# Side-chain changes in a minibinder for an AsnC family regulator

The target was a bacterial AsnC family transcriptional regulator.

Target sequence: MVTSIILLKVKRKKVNEVAEQLADIPGVSEVYSVTGKYDLVVMIRVKTNDDLAELVTGNLVNVDGVKKTDTMLSFKAFSKHDLDSMFSM

Starting binder sequence: SAEDEVEARIQSMSPEQVEKYIKFLRRKVKILEKIFKKLKKKGKASKRLEQAMDLLEILLEALKTANLRQKKIILFYTVKLILNAISEINQ

In silico complex, binder last:
Amino acid sequence: MVTSIILLKVKRKKVNEVAEQLADIPGVSEVYSVTGKYDLVVMIRVKTNDDLAELVTGNLVNVDGVKKTDTMLSFKAFSKHDLDSMFSM
Amino acid sequence: SAEDEVEARIQSMSPEQVEKYIKFLRRKVKILEKIFKKLKKKGKASKRLEQAMDLLEILLEALKTANLRQKKIILFYTVKLILNAISEINQ
């Protein structure tokens, strides 16, 4: 399972329309409207890196109103020790 | 996987546990922000660290208007971003 976060700028007044279309794309798990530098945060969860590339290049960029933003973060695998440390409250 | 276990731990949280966990993660992000500012002044902040810190700021803001379901999803990504930032700092 591959996860990624993409930050998008979208055309003014199309934010809600774009968000709805993105949420329907297979592999897009969440779409959040945000303020600041970007308009949308897109959370992606797919099986393979090839699926991630196809989602981005074949689906996401074809949504009318998306101004392509190159901010993409893919997560590396973390050890159980590292992850467990995040629960020592 | 270890990530699946983390996701399950977060999904099992009560609303009160979620709010306490948000406060815990915000404190960790504040520490990271101080370190990031020092590295940035020295020109030593990697592009990946800058991306992680930008995303952290955005996700923490999104938590303010999120419902419980959304909070749990955002928190899972926030944990991974914090670890990603720590990894970039330690390289």

All structures and outcomes here are computed predictions, with no binding measurements behind them.

## Design 1: R48I and L81F

With R48I and L81F, the design ranked about level with the starting sequence, which remained the baseline. Binder R48 had hydrogen-bonded to the backbone of target S74, whereas isoleucine found no steady partner. In helix 4, the new F81 kept leucine's contact with target L73 and exchanged F75 for I5. The changes may have been individually minor or may have offset each other.

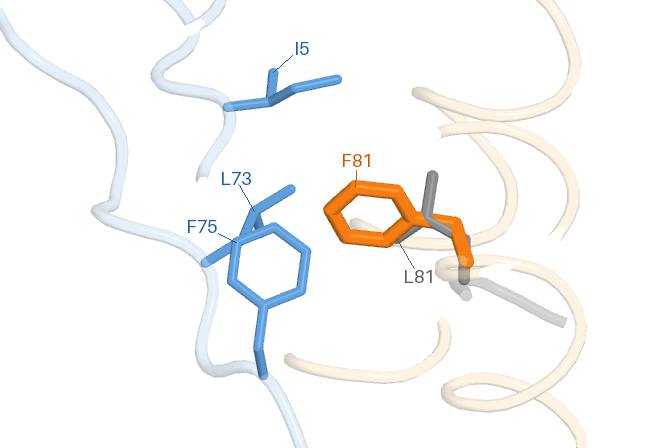
L81F, with the old side chain gray, the new one orange, and target I5, L73 and F75 blue. The close-ups each come from a single predicted structure, whose polar contacts are dashed; some don't hold up in repeat predictions, and the text doesn't count them.

## Design 2: D54E

D54E left the ranking essentially unchanged and was not kept. In helix 3, aspartate had formed a salt bridge with target K37, while the longer glutamate only grazed K37 and Y38. Preserving the charge did not preserve the bridge, though its loss carried no evident net cost.

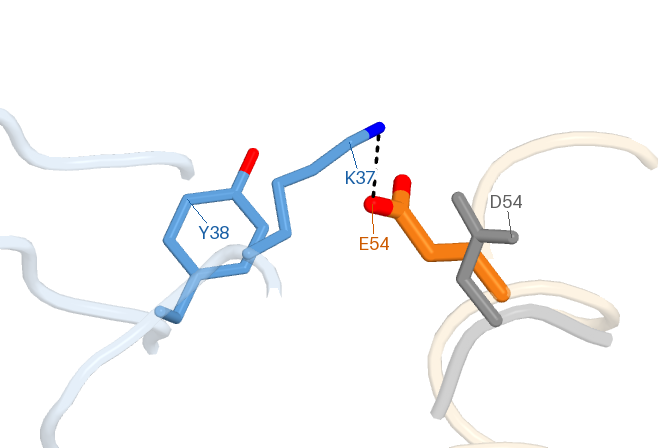
D54E beside target K37 and Y38.

## Design 3: F24N

The helix 2 change F24N made no clear difference to the rank, so the baseline stood. Phenylalanine had lain against target M86, S88 and M89, and asparagine reached only M89. Since a small polar residue could stand in for the ring, those contacts probably contributed little.

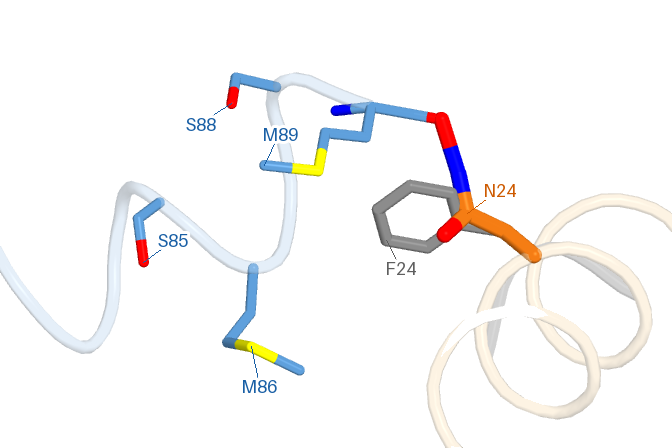
F24N near target M86, S88 and M89.

## Design 4: L55W and Y77L

Together, L55W and Y77L were predicted to destabilize the complex and were dropped. Both positions had faced the target's strands: binder L55 touched I5, L7 and L73, and binder Y77 touched I5, M43 and F75. The variant could not be placed reliably on the target. Tryptophan may have crowded its site, or leucine may have covered too little of tyrosine's.

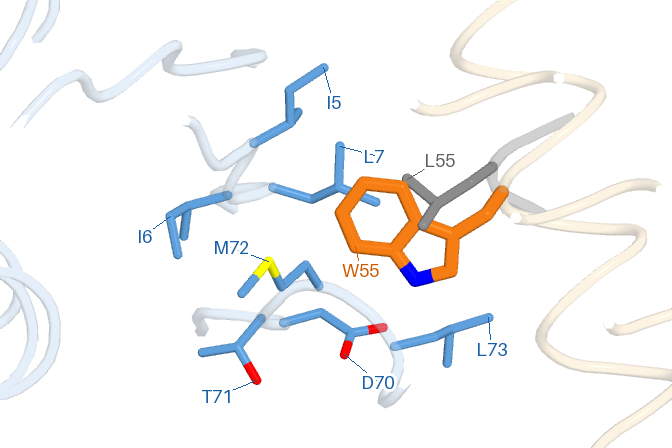
L55W among target residues including I5, L7 and L73.

## Design 5: Y21H, Y77R and I82M

The design carrying Y21H, Y77R and I82M ranked far lower and was set aside. In the baseline, binder Y21 hydrogen-bonded to the backbone of target M86 and touched M86, F87 and M89, while binder I82 also met M86. The new binding arrangement was uncertain. Putting charged arginine on Y77's hydrophobic patch was a plausible cost, but the three effects could not be separated.

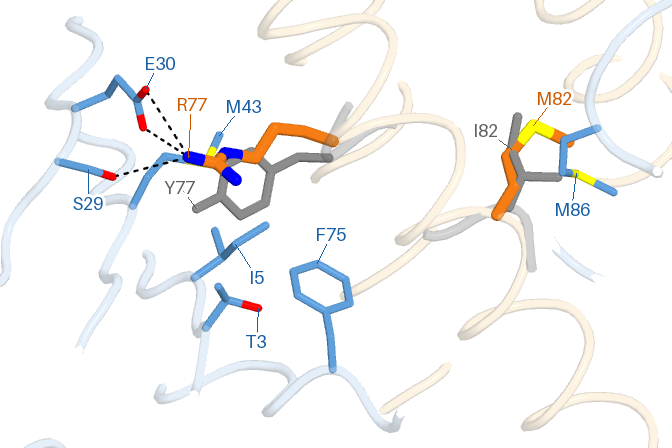
Y77R and I82M with target I5, M43, F75 and M86.

## Design 6: I58M and L59K

I58M and L59K were predicted to destabilize the complex greatly, and neither was retained. From helix 3, I58 had contacted target L7 and V34, and L59 had contacted target M43. No dependable model of the new interface emerged. Burying lysine against nonpolar residues strips water from its charge, which may explain the result, although methionine could also have contributed.

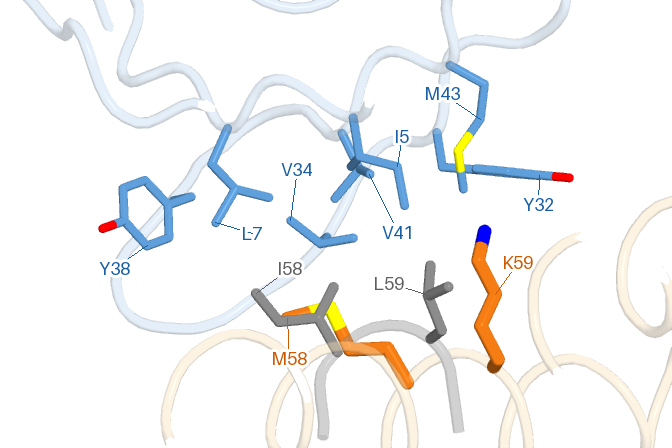
I58M and L59K facing target L7, V34 and M43.

## Design 7: L81A

L81A ranked higher and became the baseline. Leucine had touched target L73 and F75, and alanine kept only F75. Elsewhere, binder E3 gained a hydrogen bond to the backbone of target F78 and binder L59 reached target I5, while some other packing was lost. The smaller side chain may have let the helices settle more comfortably: a change can act well beyond its own contacts.

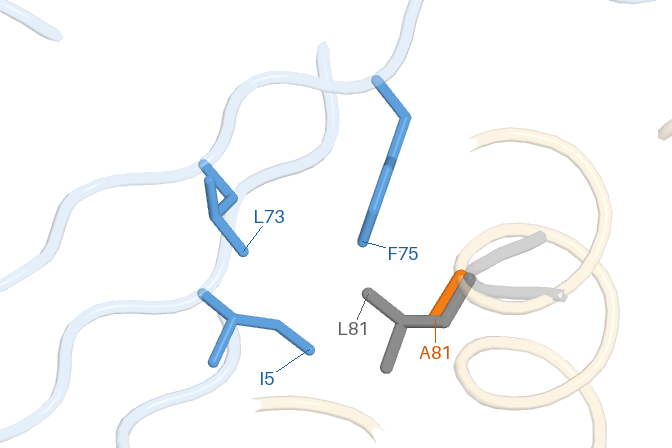
L81A beside target I5, L73 and F75.

## Design 8: K20Y

K20Y ranked alongside the baseline and was not adopted. Lysine in helix 2 had only brushed target M89, and tyrosine brushed S88 instead. At this fringe of the interface, an aromatic ring apparently had little surface to bury.

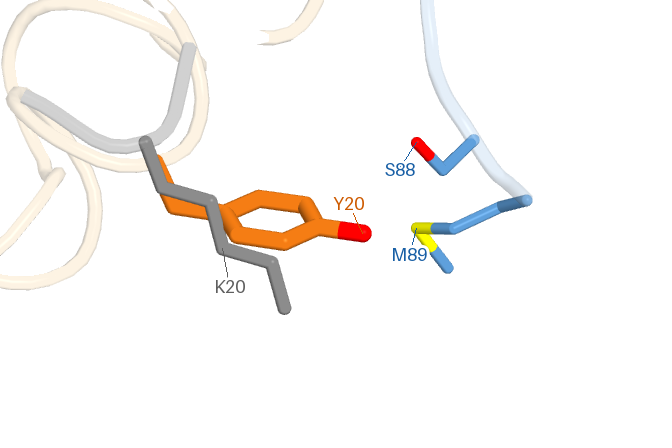
K20Y near target S88 and M89.

## Design 9: R69F and N84M

Combining R69F and N84M in helix 4 lowered the rank, so both were discarded. Arginine's salt bridge with target E30 disappeared, and phenylalanine made no lasting contact in return. Methionine added target L73 to the F75 contact that asparagine had made. The lost charge pair was a plausible cause, but binder E3 and Y77 also lost hydrogen bonds to the target backbone, and neither change was tested alone.

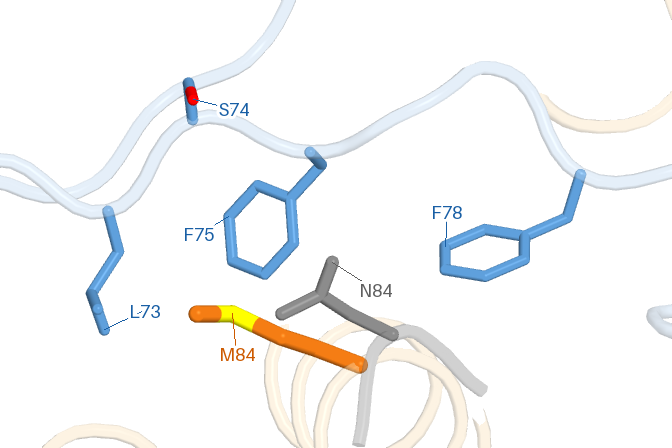
N84M with target L73, F75 and F78.

## Design 10: A62M

A62M was predicted to stabilize the complex substantially and joined L81A in the baseline. Alanine in helix 3 had made no persistent contact, whereas methionine reached target Y32, V34 and V41. Its long, flexible, nonpolar side chain probably filled unused space over this hydrophobic surface, and it did so without altering contacts elsewhere.

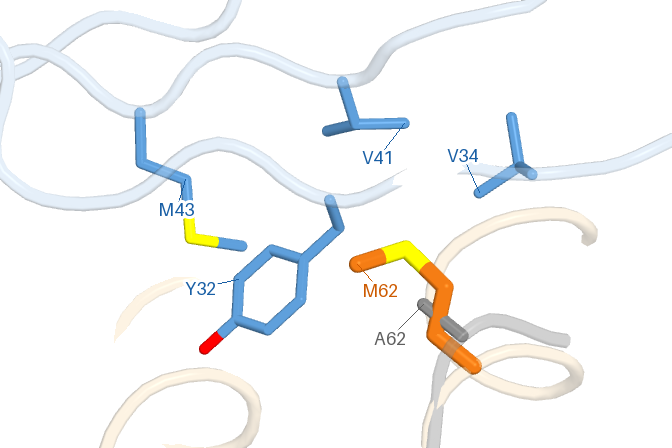
A62M facing target Y32, V34, V41 and M43.

## Design 11: R9Y and F24W

The rank held steady with R9Y and F24W, and neither was carried forward. In helix 1, tyrosine preserved arginine's packing against target F87 but gave up the salt bridge with target D84. Tryptophan touched only target M86, where phenylalanine had also reached S88 and M89. Extra aromatic bulk brought no apparent advantage here.

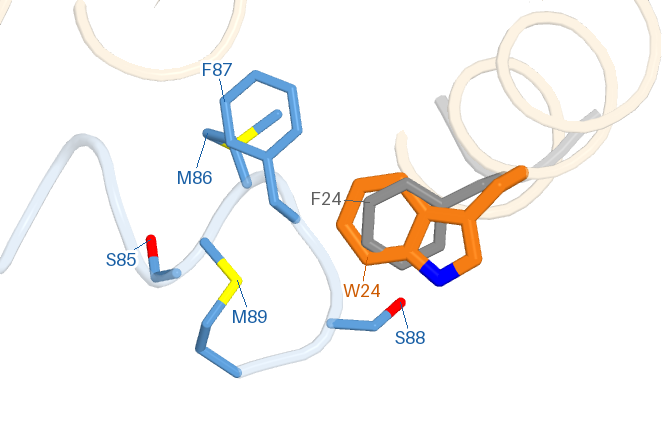
F24W near target M86, S88 and M89.

## Design 12: D54E and K80L

The pair D54E and K80L ranked higher and entered the baseline. This time, glutamate maintained the salt bridge with target K37 and also rested against Y38. Leucine lost lysine's hydrogen bond to target T3 but still contacted T3, F75 and F78, a largely nonpolar site that may prefer an uncharged residue. D54E alone had been neutral, hinting at a role for K80L, but its different contacts on this baseline left the credit unresolved.

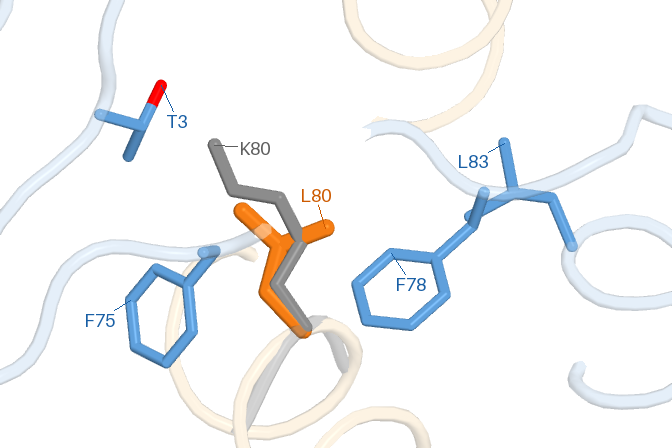
K80L among target T3, F75, F78 and L83.

## Design 13: N84Q

N84Q was predicted to leave stability about the same and was not kept. Asparagine had touched target F75, while the longer glutamine reached F78 and hydrogen-bonded to the K76 backbone. Meanwhile, binder L55 lost target L73. A new hydrogen bond need not pay off, since polar groups give up bonds to water to form it.

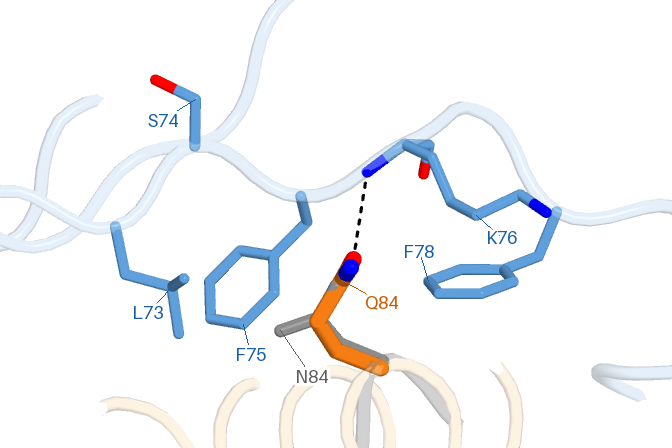
N84Q beside target F75, K76 and F78.

## Design 14: A2V

A2V ranked lower, leaving the baseline in place. Near the start of helix 1, alanine had scarcely reached target L83, whereas valine contacted both F78 and L83. Elsewhere, binder L55 lost target F75, and binder L83 lost target L83. These mixed gains and losses did not clearly explain the decline.

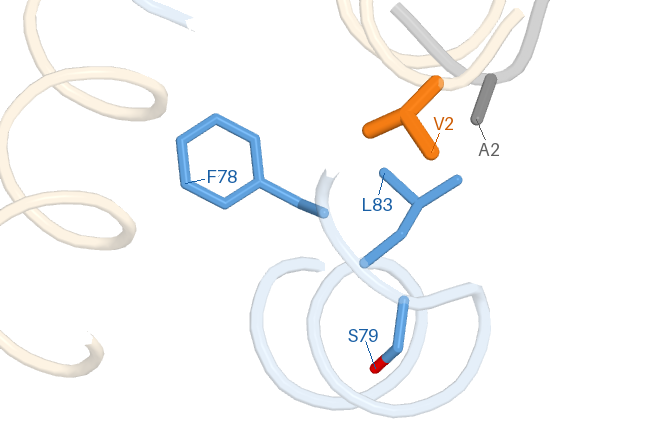
A2V near target F78, S79 and L83.

## Design 15: A2Q, L55V and I58V

A2Q, L55V and I58V together were predicted to stabilize the complex, and all entered the baseline. Unlike alanine, glutamine packed against target F78 and L83 and hydrogen-bonded to the F78 backbone. Binder V55 retained target I5 and L73 while exchanging F75 for L7, and binder V58 kept L7 but lost Y38. The hydrogen bond or an easier fit of the smaller valines could have helped, but no design isolated either.

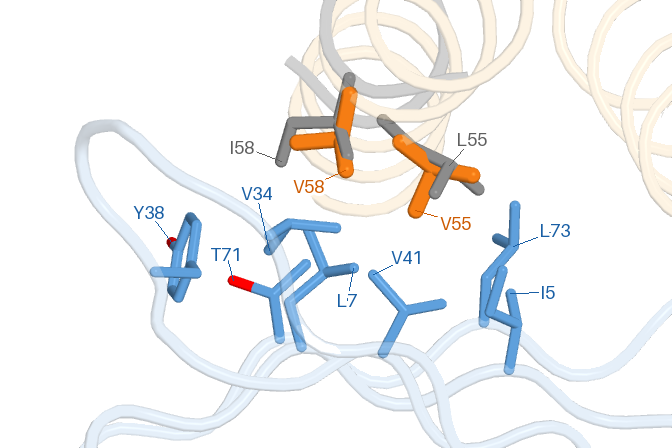
L55V and I58V facing target I5, L7, Y38 and L73.

## Design 16: F24L

F24L ranked on a par with the baseline and was not adopted. Leucine kept phenylalanine's contact with target M89 but lost M86. As with asparagine and tryptophan earlier, the result suggested a tolerant position.

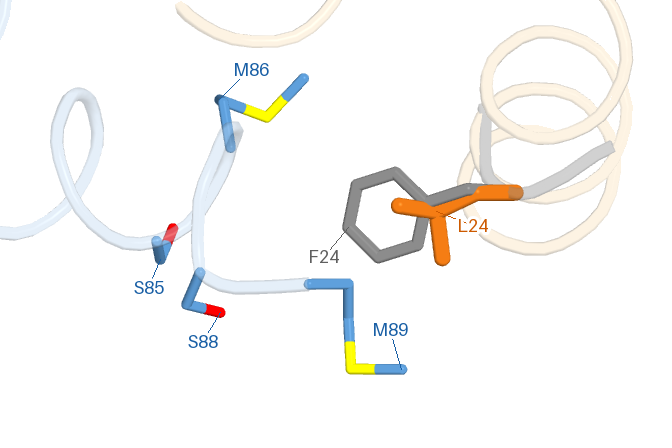
F24L near target M86, S88 and M89.

## The final design

Design 15 was the best overall and ranked far higher than the start, with a confidently predicted interface. It carried A2Q, D54E, L55V, I58V, A62M, K80L and L81A.

Final binder sequence: SQEDEVEARIQSMSPEQVEKYIKFLRRKVKILEKIFKKLKKKGKASKRLEQAMEVLEVLLEMLKTANLRQKKIILFYTVLAILNAISEINQ

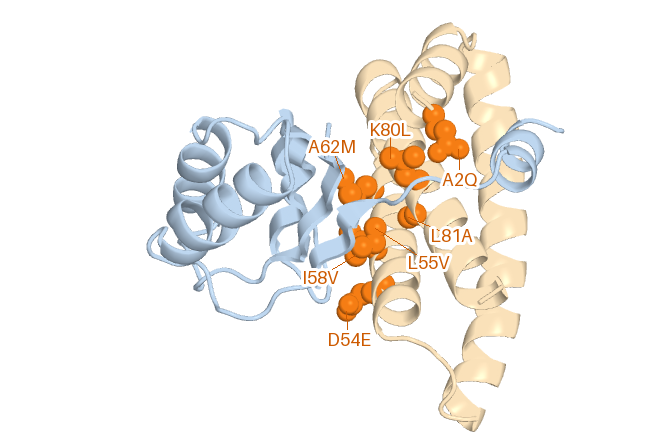
The final complex, with the target pale blue, the binder pale orange and side chains that differ from the start as orange spheres.

## What this target wants from a binder

The predictions favored well-fitted hydrophobic coverage of the target's strands. The clearest evidence supported methionine at binder position 62, reaching target Y32, V34 and V41, and a small alanine at binder position 81. Binder V55, V58, L59, Y77 and L80 completed this surface, although they were tested only in combinations.

A second modelled patch centered on target M86 and F87, covered by nonpolar binder residues including V6, I10, M13, V79, I82 and L83, along with aromatic Y21. Around these patches, the favored design paired binder E54 with target K37, binder R69 with target E30, and binder Q2 with the backbone of target F78. Binder positions 20 and 24 appeared permissive.

The predictions disfavored valine at binder position 2, as well as combinations that put positive charge at 59 or 77, paired tryptophan at 55 with leucine at 77, or made both 69 and 84 nonpolar. Matching each side chain's size and polarity to its site appeared to matter more than simply adding contacts.